An arginine on one of the target's strands marks this binding site, its positive charge lying beside a stretch of valine, phenylalanine and tyrosine. The target is an allene oxide cyclase barrel-like domain-containing protein, possibly just one domain of it, and the binder is an 84-residue minibinder. All structures and binding effects here are computed; none is measured.

Target sequence: MQIAGVDLYINHPRVALGSPDWIPDDLDLDGKPATSSDTHVILRAQAQTVLIKVRLFRDHGEGVATDSSFTTVLDQTLYLADRRFAVGDVLGESRFVKYIGGPQRWHARISVDDPDGYAHAIDVVLRPES

Starting binder sequence: SNKGGILVRRDKKGILSVIAIGEPSDLDLDDVVDYLLSVVKDYPEIKEIHISADPASNTPEMREFMRKLAKRLREAGVKVRLLN

Co-folded model of the target and the binder:
Amino acid sequence: MQIAGVDLYINHPRVALGSPDWIPDDLDLDGKPATSSDTHVILRAQAQTVLIKVRLFRDHGEGVATDSSFTTVLDQTLYLADRRFAVGDVLGESRFVKYIGGPQRWHARISVDDPDGYAHAIDVVLRPES
Amino acid sequence: SNKGGILVRRDKKGILSVIAIGEPSDLDLDDVVDYLLSVVKDYPEIKEIHISADPASNTPEMREFMRKLAKRLREAGVKVRLLN
């Protein structure tokens, strides 16, 4: 089920998704559309000229259909110690924060409209892990 | 509805801006209080919190939620301003 939809203005072309505790400074995209640690995903998104659209979904095992034209750029487990999910640029000045409850570990599937350029739309599917 | 959350922004003047999005049922008051108090603790340069609602979310029910949030934060010693 969709649990959030937000339009974000970002000031840096890198977006951090995951734990709200800090913004990672040691993750390098190295030409990839996305990269991650255990707690955060960094991805390439369009800064400044437009709002980017972020949709967040919770999946309890039924499967969640997202936009079929999007490309999955990351599919892994995230550790969310406080069971909150945050989205904002790597400057860390502004971010959307959602309490998601459930367990601390969540499988995240992240899909974007433009994997080869700067994303304007991002879908995040979170499925609880035991 | 499960389509809401908060948008949080710090500025150079020591203001933490908090924008409520969605409906009160989308927001856990205790969690929002705990999170915002943790942010103020982690960033002592924050002097006050400004609370508003996204225009599409600015209902009487959301304004009541924001009043409760402000009361809880003020009881914890935080300076709070409600914005319409």

The binder's first strand runs alongside target residues E93 to V97, joined by backbone hydrogen bonds. Its second strand touches target F96, and its first helix meets the arginine, R84. Every swap is in the binder, and each trial is compared with the current lead, initially the starting design.

Q: What does N2Q+I21L+D28N+D31N do?

A: Binder loop residues N2 and D28 graze the target, and I21 rests on target F96. In the first helix, D31 forms a salt bridge with target R84 and lies against Y99. Predicted binding is much weaker, and the variant cannot be placed reliably. Asparagine keeps aspartate's shape without its charge, so the missing salt bridge is a plausible cause, though four swaps share the result.

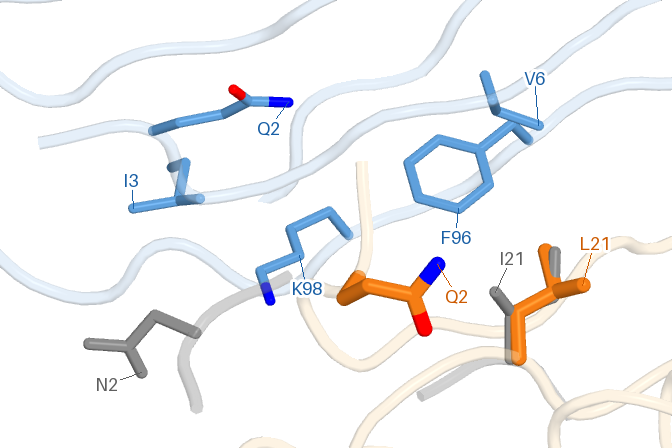
N2Q and I21L overlaid on the earlier pose near target Q2, I3, V6, F96 and K98, with old side chains gray, new ones orange and target residues blue. Each close-up shows one of several predicted models, with close polar atoms joined by dashes; the text follows the consensus of the predictions, so the two can differ.

Q: How does K3M+G5N+R9N+D31S fare?

A: Binder K3 and G5 make light contact around target K98, R9 lies against target S94, and D31 pairs with R84. The modelled interaction gets far weaker, with no dependable binding geometry. Serine cannot supply D31's charge, and asparagine shortens the reach of position 9; either could contribute.

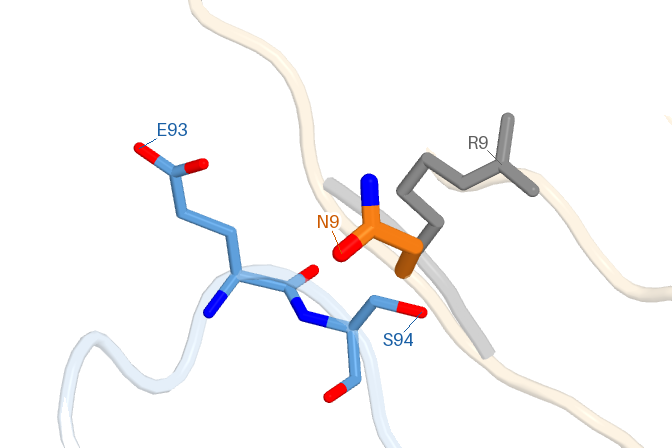
R9N overlaid on the earlier pose beside target E93 and S94.

Q: What happens with G5D+I6Y in the first strand?

A: Binder G5 brushes target F96, V97 and K98, while I6 shares backbone hydrogen bonding with V97. The pair is predicted to destabilize the complex severely, leaving its arrangement uncertain. Tyrosine has the same backbone groups as isoleucine, so any harm is probably indirect: added bulk at either position may keep the strands apart.

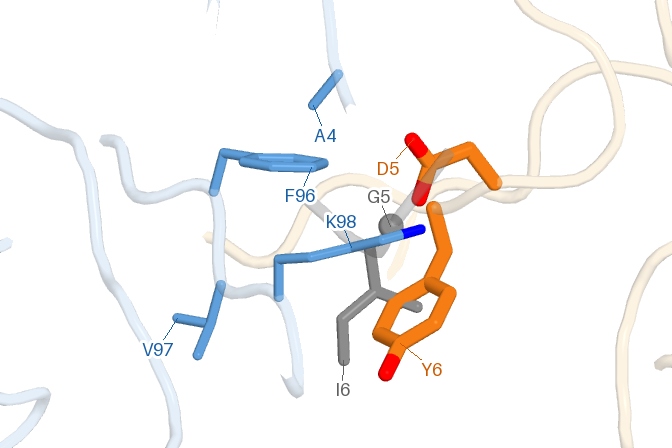
I6Y and G5D with target A4, F96, V97 and K98.

Q: And N2D+K3L+I6Q+Y35I?

A: Binder N2 and K3 skim the target's N-terminal residues, and I6 pairs with target V97. Y35, in the first helix, nestles against target P20, R84 and V97. Predicted binding is greatly reduced, and no trustworthy pose emerges. Isoleucine lacks the broad ring that can span this patch, while glutamine makes position 6 polar, so there is more than one suspect.

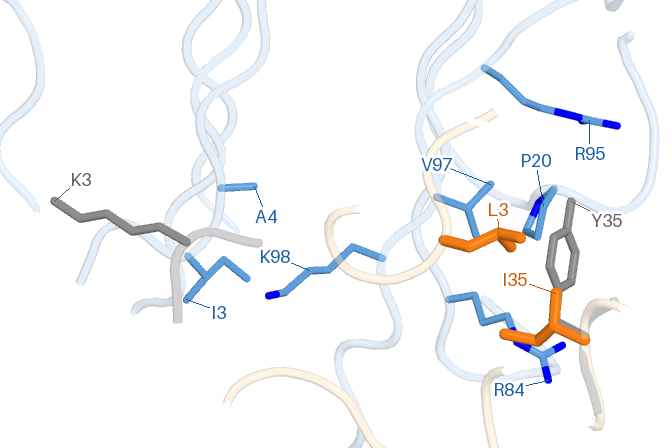
Y35I and K3L overlaid on the earlier pose, with target residues including P20, R84, V97 and K98.

Q: What comes of R10I+D31L?

A: Binder R10 pairs its backbone with target E93, and D31 offers its negative charge to target R84. Predicted binding is far weaker, without a settled docking position. Leucine cannot form the salt bridge, and isoleucine removes a positive charge near the acidic E93. Both losses could matter.

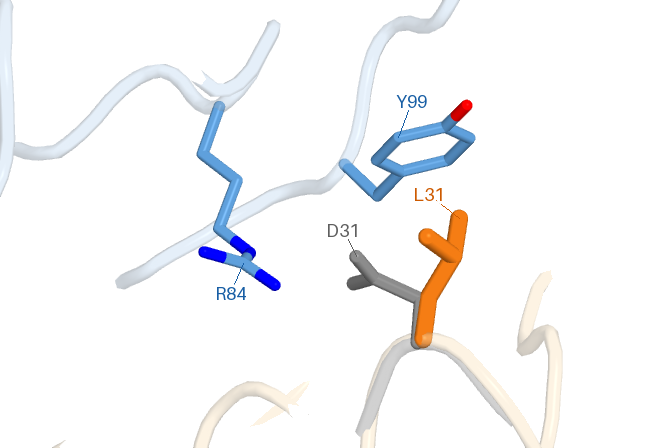
D31L overlaid on the earlier pose beside target R84 and Y99.

Q: What is the effect of two tyrosines, G4Y+R9Y?

A: The backbone of binder G4 hydrogen-bonds to target K98, and R9 leans on target S94. The modelled interaction gets much weaker, and the binder's placement becomes unreliable. Glycine allows backbone bends that other residues resist, which this loop may need. A stiff ring may also fit beside S94 less easily than a flexible chain.

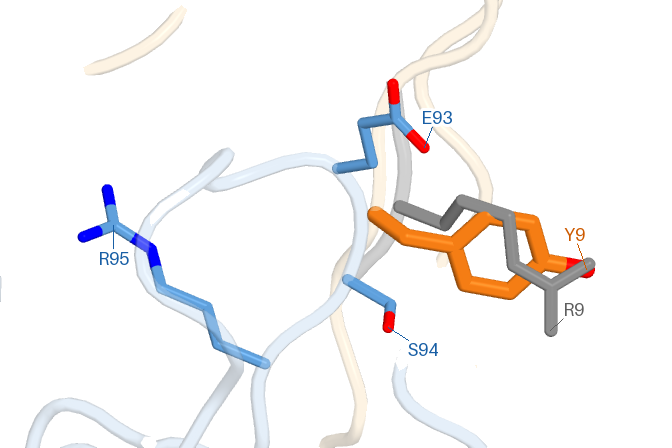
R9Y with target E93, S94 and R95.

Q: How does R9K+I21M+D28N+K68E compare?

A: Binder R9 touches target S94, I21 touches F96, and D28 only grazes Y99. K68, in the second helix, has no lasting target contact. Predicted binding is improved, and all four swaps enter the current lead.

K9 keeps the S94 contact, M21 keeps F96, and N28 now rests properly against Y99, while E68 stays clear of the target. Lysine preserves a long, positive side chain, flexible methionine may adapt well to the phenylalanine ring, and neutral asparagine may sit more comfortably against tyrosine. None can be credited alone, but D28N, also in the first trial, is evidently tolerable in this company.

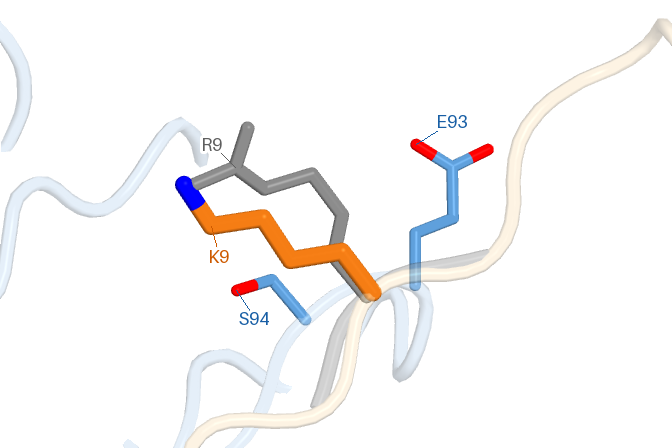
R9K beside target E93 and S94.

Q: What does M21L+Y35H do to the current lead?

A: Binder M21 sits on target F96, and Y35 covers P20, R84 and V97. These swaps are predicted to destabilize the complex greatly, and no clear pose remains. Histidine is smaller and more polar than tyrosine and may cover the patch poorly. Leucine at 21 has now appeared in both this trial and the first, so its shape is also suspect.

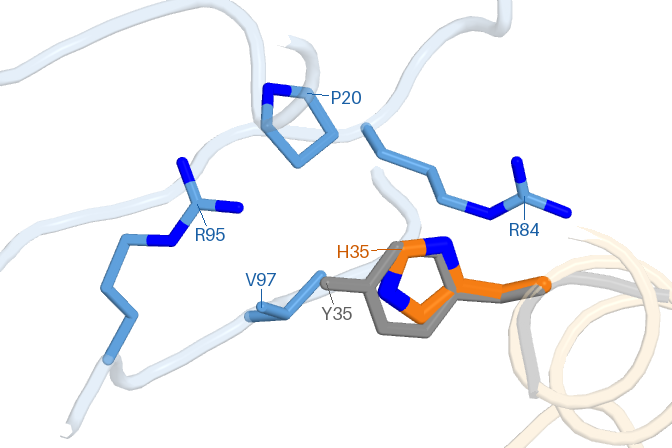
Y35H with target P20, R84, R95 and V97.

Q: What about G4R+Y35W?

A: Binder G4 bonds to target K98 through its backbone, and Y35 lies across P20, R84 and V97. Predicted binding is sharply reduced, with the docking left unresolved. Tryptophan is aromatic but may be too large here. Arginine could explain the result by itself, since it replaces a glycine and brings positive charge near K98.

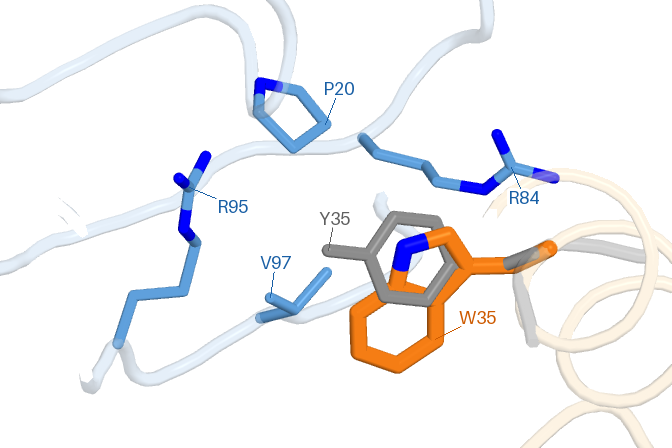
Y35W overlaid on the earlier pose near target P20, R84, R95 and V97.

Q: How does the first helix respond to D31I+Y35E?

A: Binder D31 and Y35 both contact target R84, with D31 also touching Y99 and Y35 touching P20 and V97. The modelled interaction gets far weaker, and no credible complex is found. The helix still carries an acid, one turn along, but that apparently cannot make up for losing both the original salt bridge and the ring.

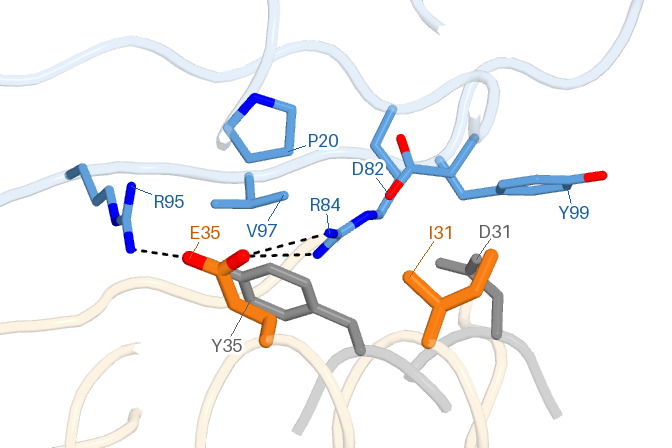
Y35E and D31I with target residues including P20, R84, V97 and Y99.

Q: What follows from K9W+R10I?

A: Binder K9 meets target S94, and R10 is backbone-paired with E93. Predicted binding is much weaker, and the binder has no well-defined position. Two flexible, positive side chains become hydrophobic beside a polar, acidic stretch of the target, a likely mismatch.

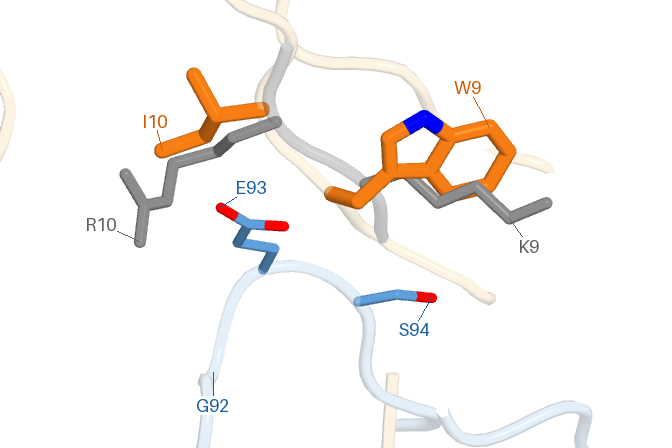
K9W and R10I overlaid on the earlier pose near target G92, E93 and S94.

Q: Where does N2S+V8K+K9H+Y35I lead?

A: Binder N2 brushes target G5, V8 pairs with the backbone of R95, K9 touches S94, and Y35 rests on P20, R84 and V97. The set is predicted to destabilize the complex heavily; its geometry is left in doubt. Lysine at 8 trades a strand-favoring valine for a positive charge near R95, although the loss of Y35 might be enough.

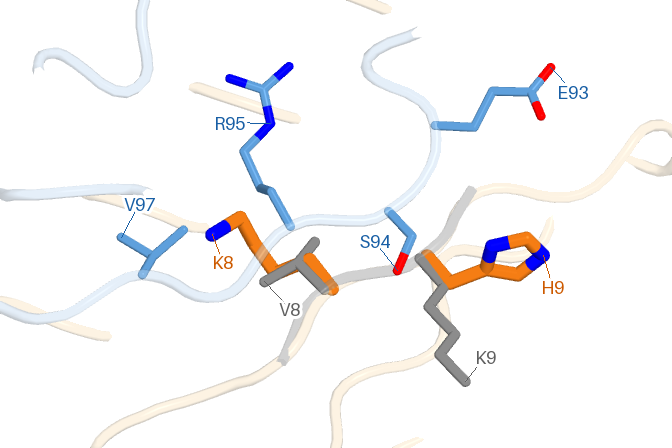
K9H and V8K overlaid on the earlier pose near target E93, S94, R95 and V97.

Q: What do the loop swaps K13Q+E45K bring?

A: Neither binder K13 nor E45 keeps steady contact with the target. Predicted binding is stronger, and both swaps are carried into the current lead. Q13 and K45 also stay off the target, so contacts do not explain the gain. An effect on the binder's own fold or charge distribution is possible.

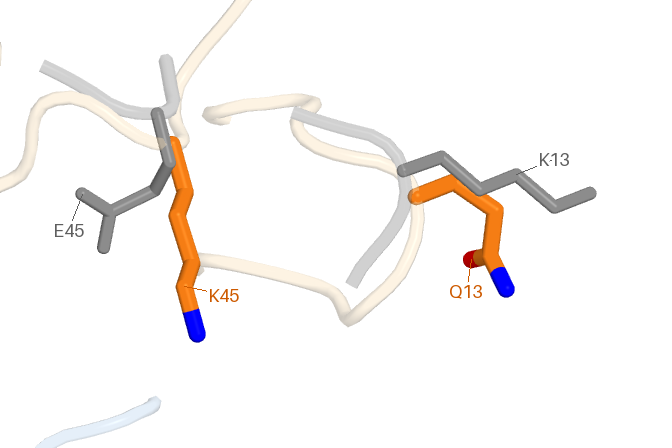
K13Q and E45K, with no target residue close enough to draw.

Q: How do two acids, G4D+V8E, fare?

A: Binder G4 and V8 make backbone hydrogen bonds to target K98 and R95, respectively. Predicted binding is drastically reduced, with no reliable pose. Acids near those basic residues might look attractive, but both positions have now fared badly with either charge. That suggests glycine's flexibility or valine's compact, strand-friendly shape counts for more than charge matching.

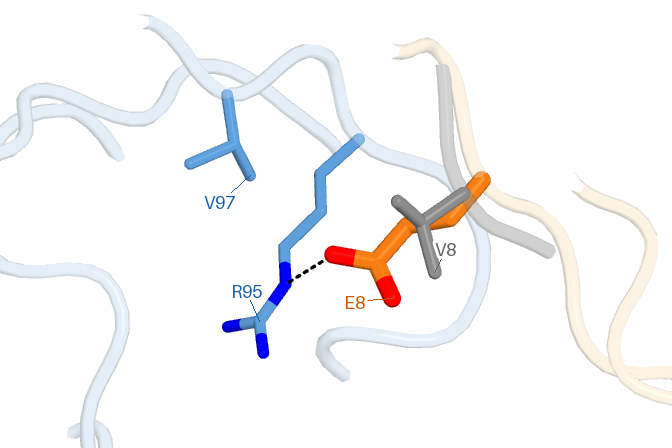
V8E with target R95 and V97.

Q: What is the result of V32A+E61P?

A: Binder V32 lies in the first helix and E61 in the second, neither in sustained contact with the target. The modelled interaction gets stronger, and the current lead takes both swaps. A32 and P61 make no steady contacts either, so the cause is unclear. Alanine favors helices and proline can suit a helix's start, so the pair may help the binder hold its shape.

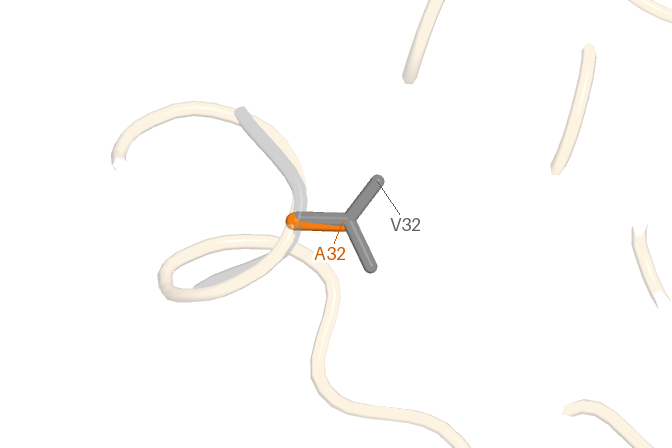
V32A, with no target residue near enough to show.

Q: What happens with S1N+G5L+I6S+D34E?

A: Binder S1 has no regular target contact, G5 skims target F96 and V97, I6 pairs with V97, and D34 grazes R84. Predicted binding is far weaker, and the variant finds no convincing placement. Leucine may crowd the space that glycine leaves, while serine gives up isoleucine's hydrophobic bulk and strong strand preference.

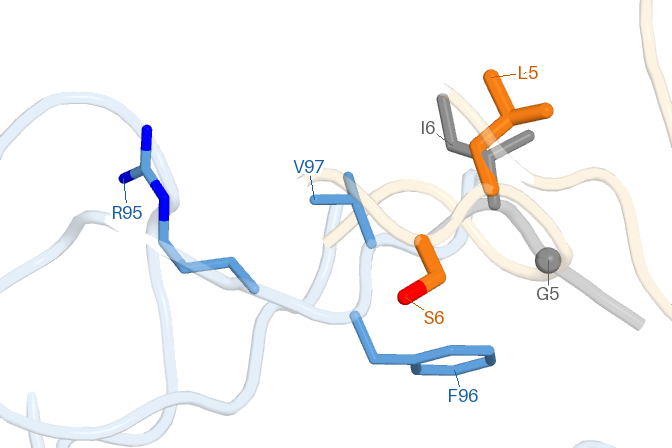
I6S and G5L overlaid on the earlier pose near target R95, F96 and V97.

Q: And L7N+D26K?

A: Binder L7 lies against target R95 and F96, and the backbone of loop residue D26 hydrogen-bonds to K98. The pair is predicted to destabilize the complex strongly, leaving no dependable structure. Asparagine is probably a poor partner for the F96 ring, and lysine at 26 may repel K98.

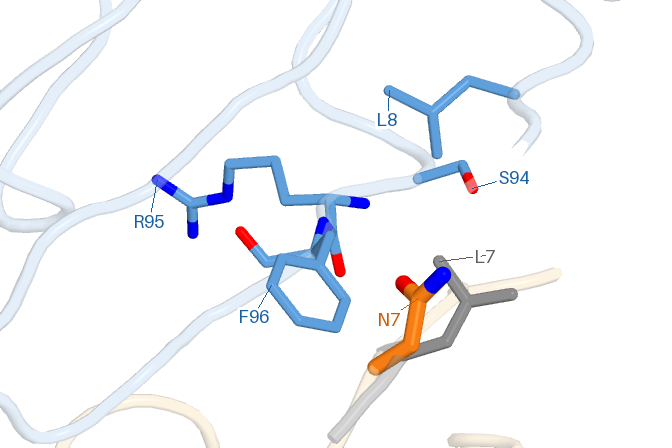
L7N overlaid on the earlier pose near target L8, S94, R95 and F96.

Q: What does K3R+G5R do?

A: Binder K3 lightly touches target A4 and G5, and binder G5 brushes F96 and V97. The modelled interaction gets much weaker. The binder adopts a different pose, in which neither arginine keeps a steady target contact. K3R is chemically mild, making the large side chain at 5 the likelier cause, as would fit the other replacements of this glycine.

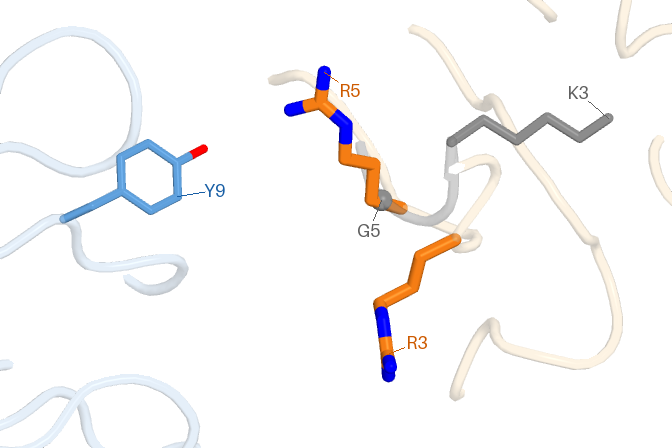
K3R and G5R near target Y9, with the old binder overlaid on the new pose.

The best design overall comes from the V32A+E61P trial and carries R9K+K13Q+I21M+D28N+V32A+E45K+E61P+K68E. Its predicted binding is much stronger than that of the start, and its interface is modelled with confidence.

Final binder sequence: SNKGGILVKRDKQGILSVIAMGEPSDLNLDDAVDYLLSVVKDYPKIKEIHISADPASNTPPMREFMRELAKRLREAGVKVRLLN

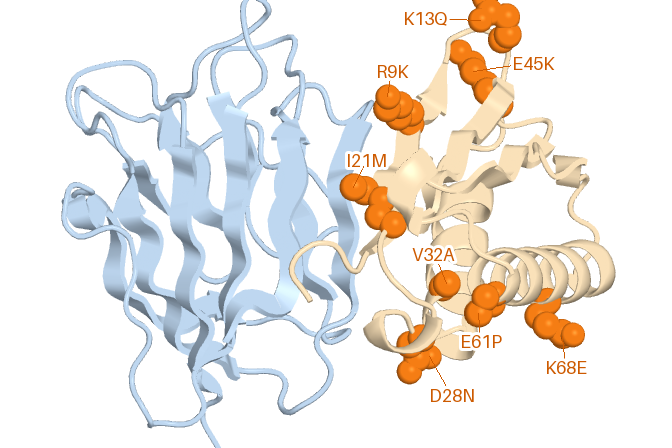
The whole final complex, with the target pale blue, the binder pale orange and side chains that differ from the start as orange spheres.

Q: What does this target want from a binder?

A: The predictions favor an intact paired strand, with binder I6, V8 and R10 bonded to the backbone of target V97, R95 and E93. That means branched hydrophobic residues at 6 and 8, and long, positive ones at 9 and 10, where K9 meets target S94 and R10 also bonds to the backbone of G92. Glycines are preferred at 4 and 5, with the backbones of binder G4 and D26 holding target K98.

They also favor hydrophobic cover from binder L7 on target F96 and from M21 on F96 and V6, with N28 against target Y99. The first helix should offer D31 to target R84 and the Y35 ring to P20, R84 and V97.

The predictions argue against enlarging those glycines, putting polar or charged residues at 6 to 8, placing rings at 9, removing the charge at 31 or replacing Y35. Because swaps always came in groups, these are patterns rather than isolated effects. The gains in predicted binding came with modest changes at the interface and with swaps away from it.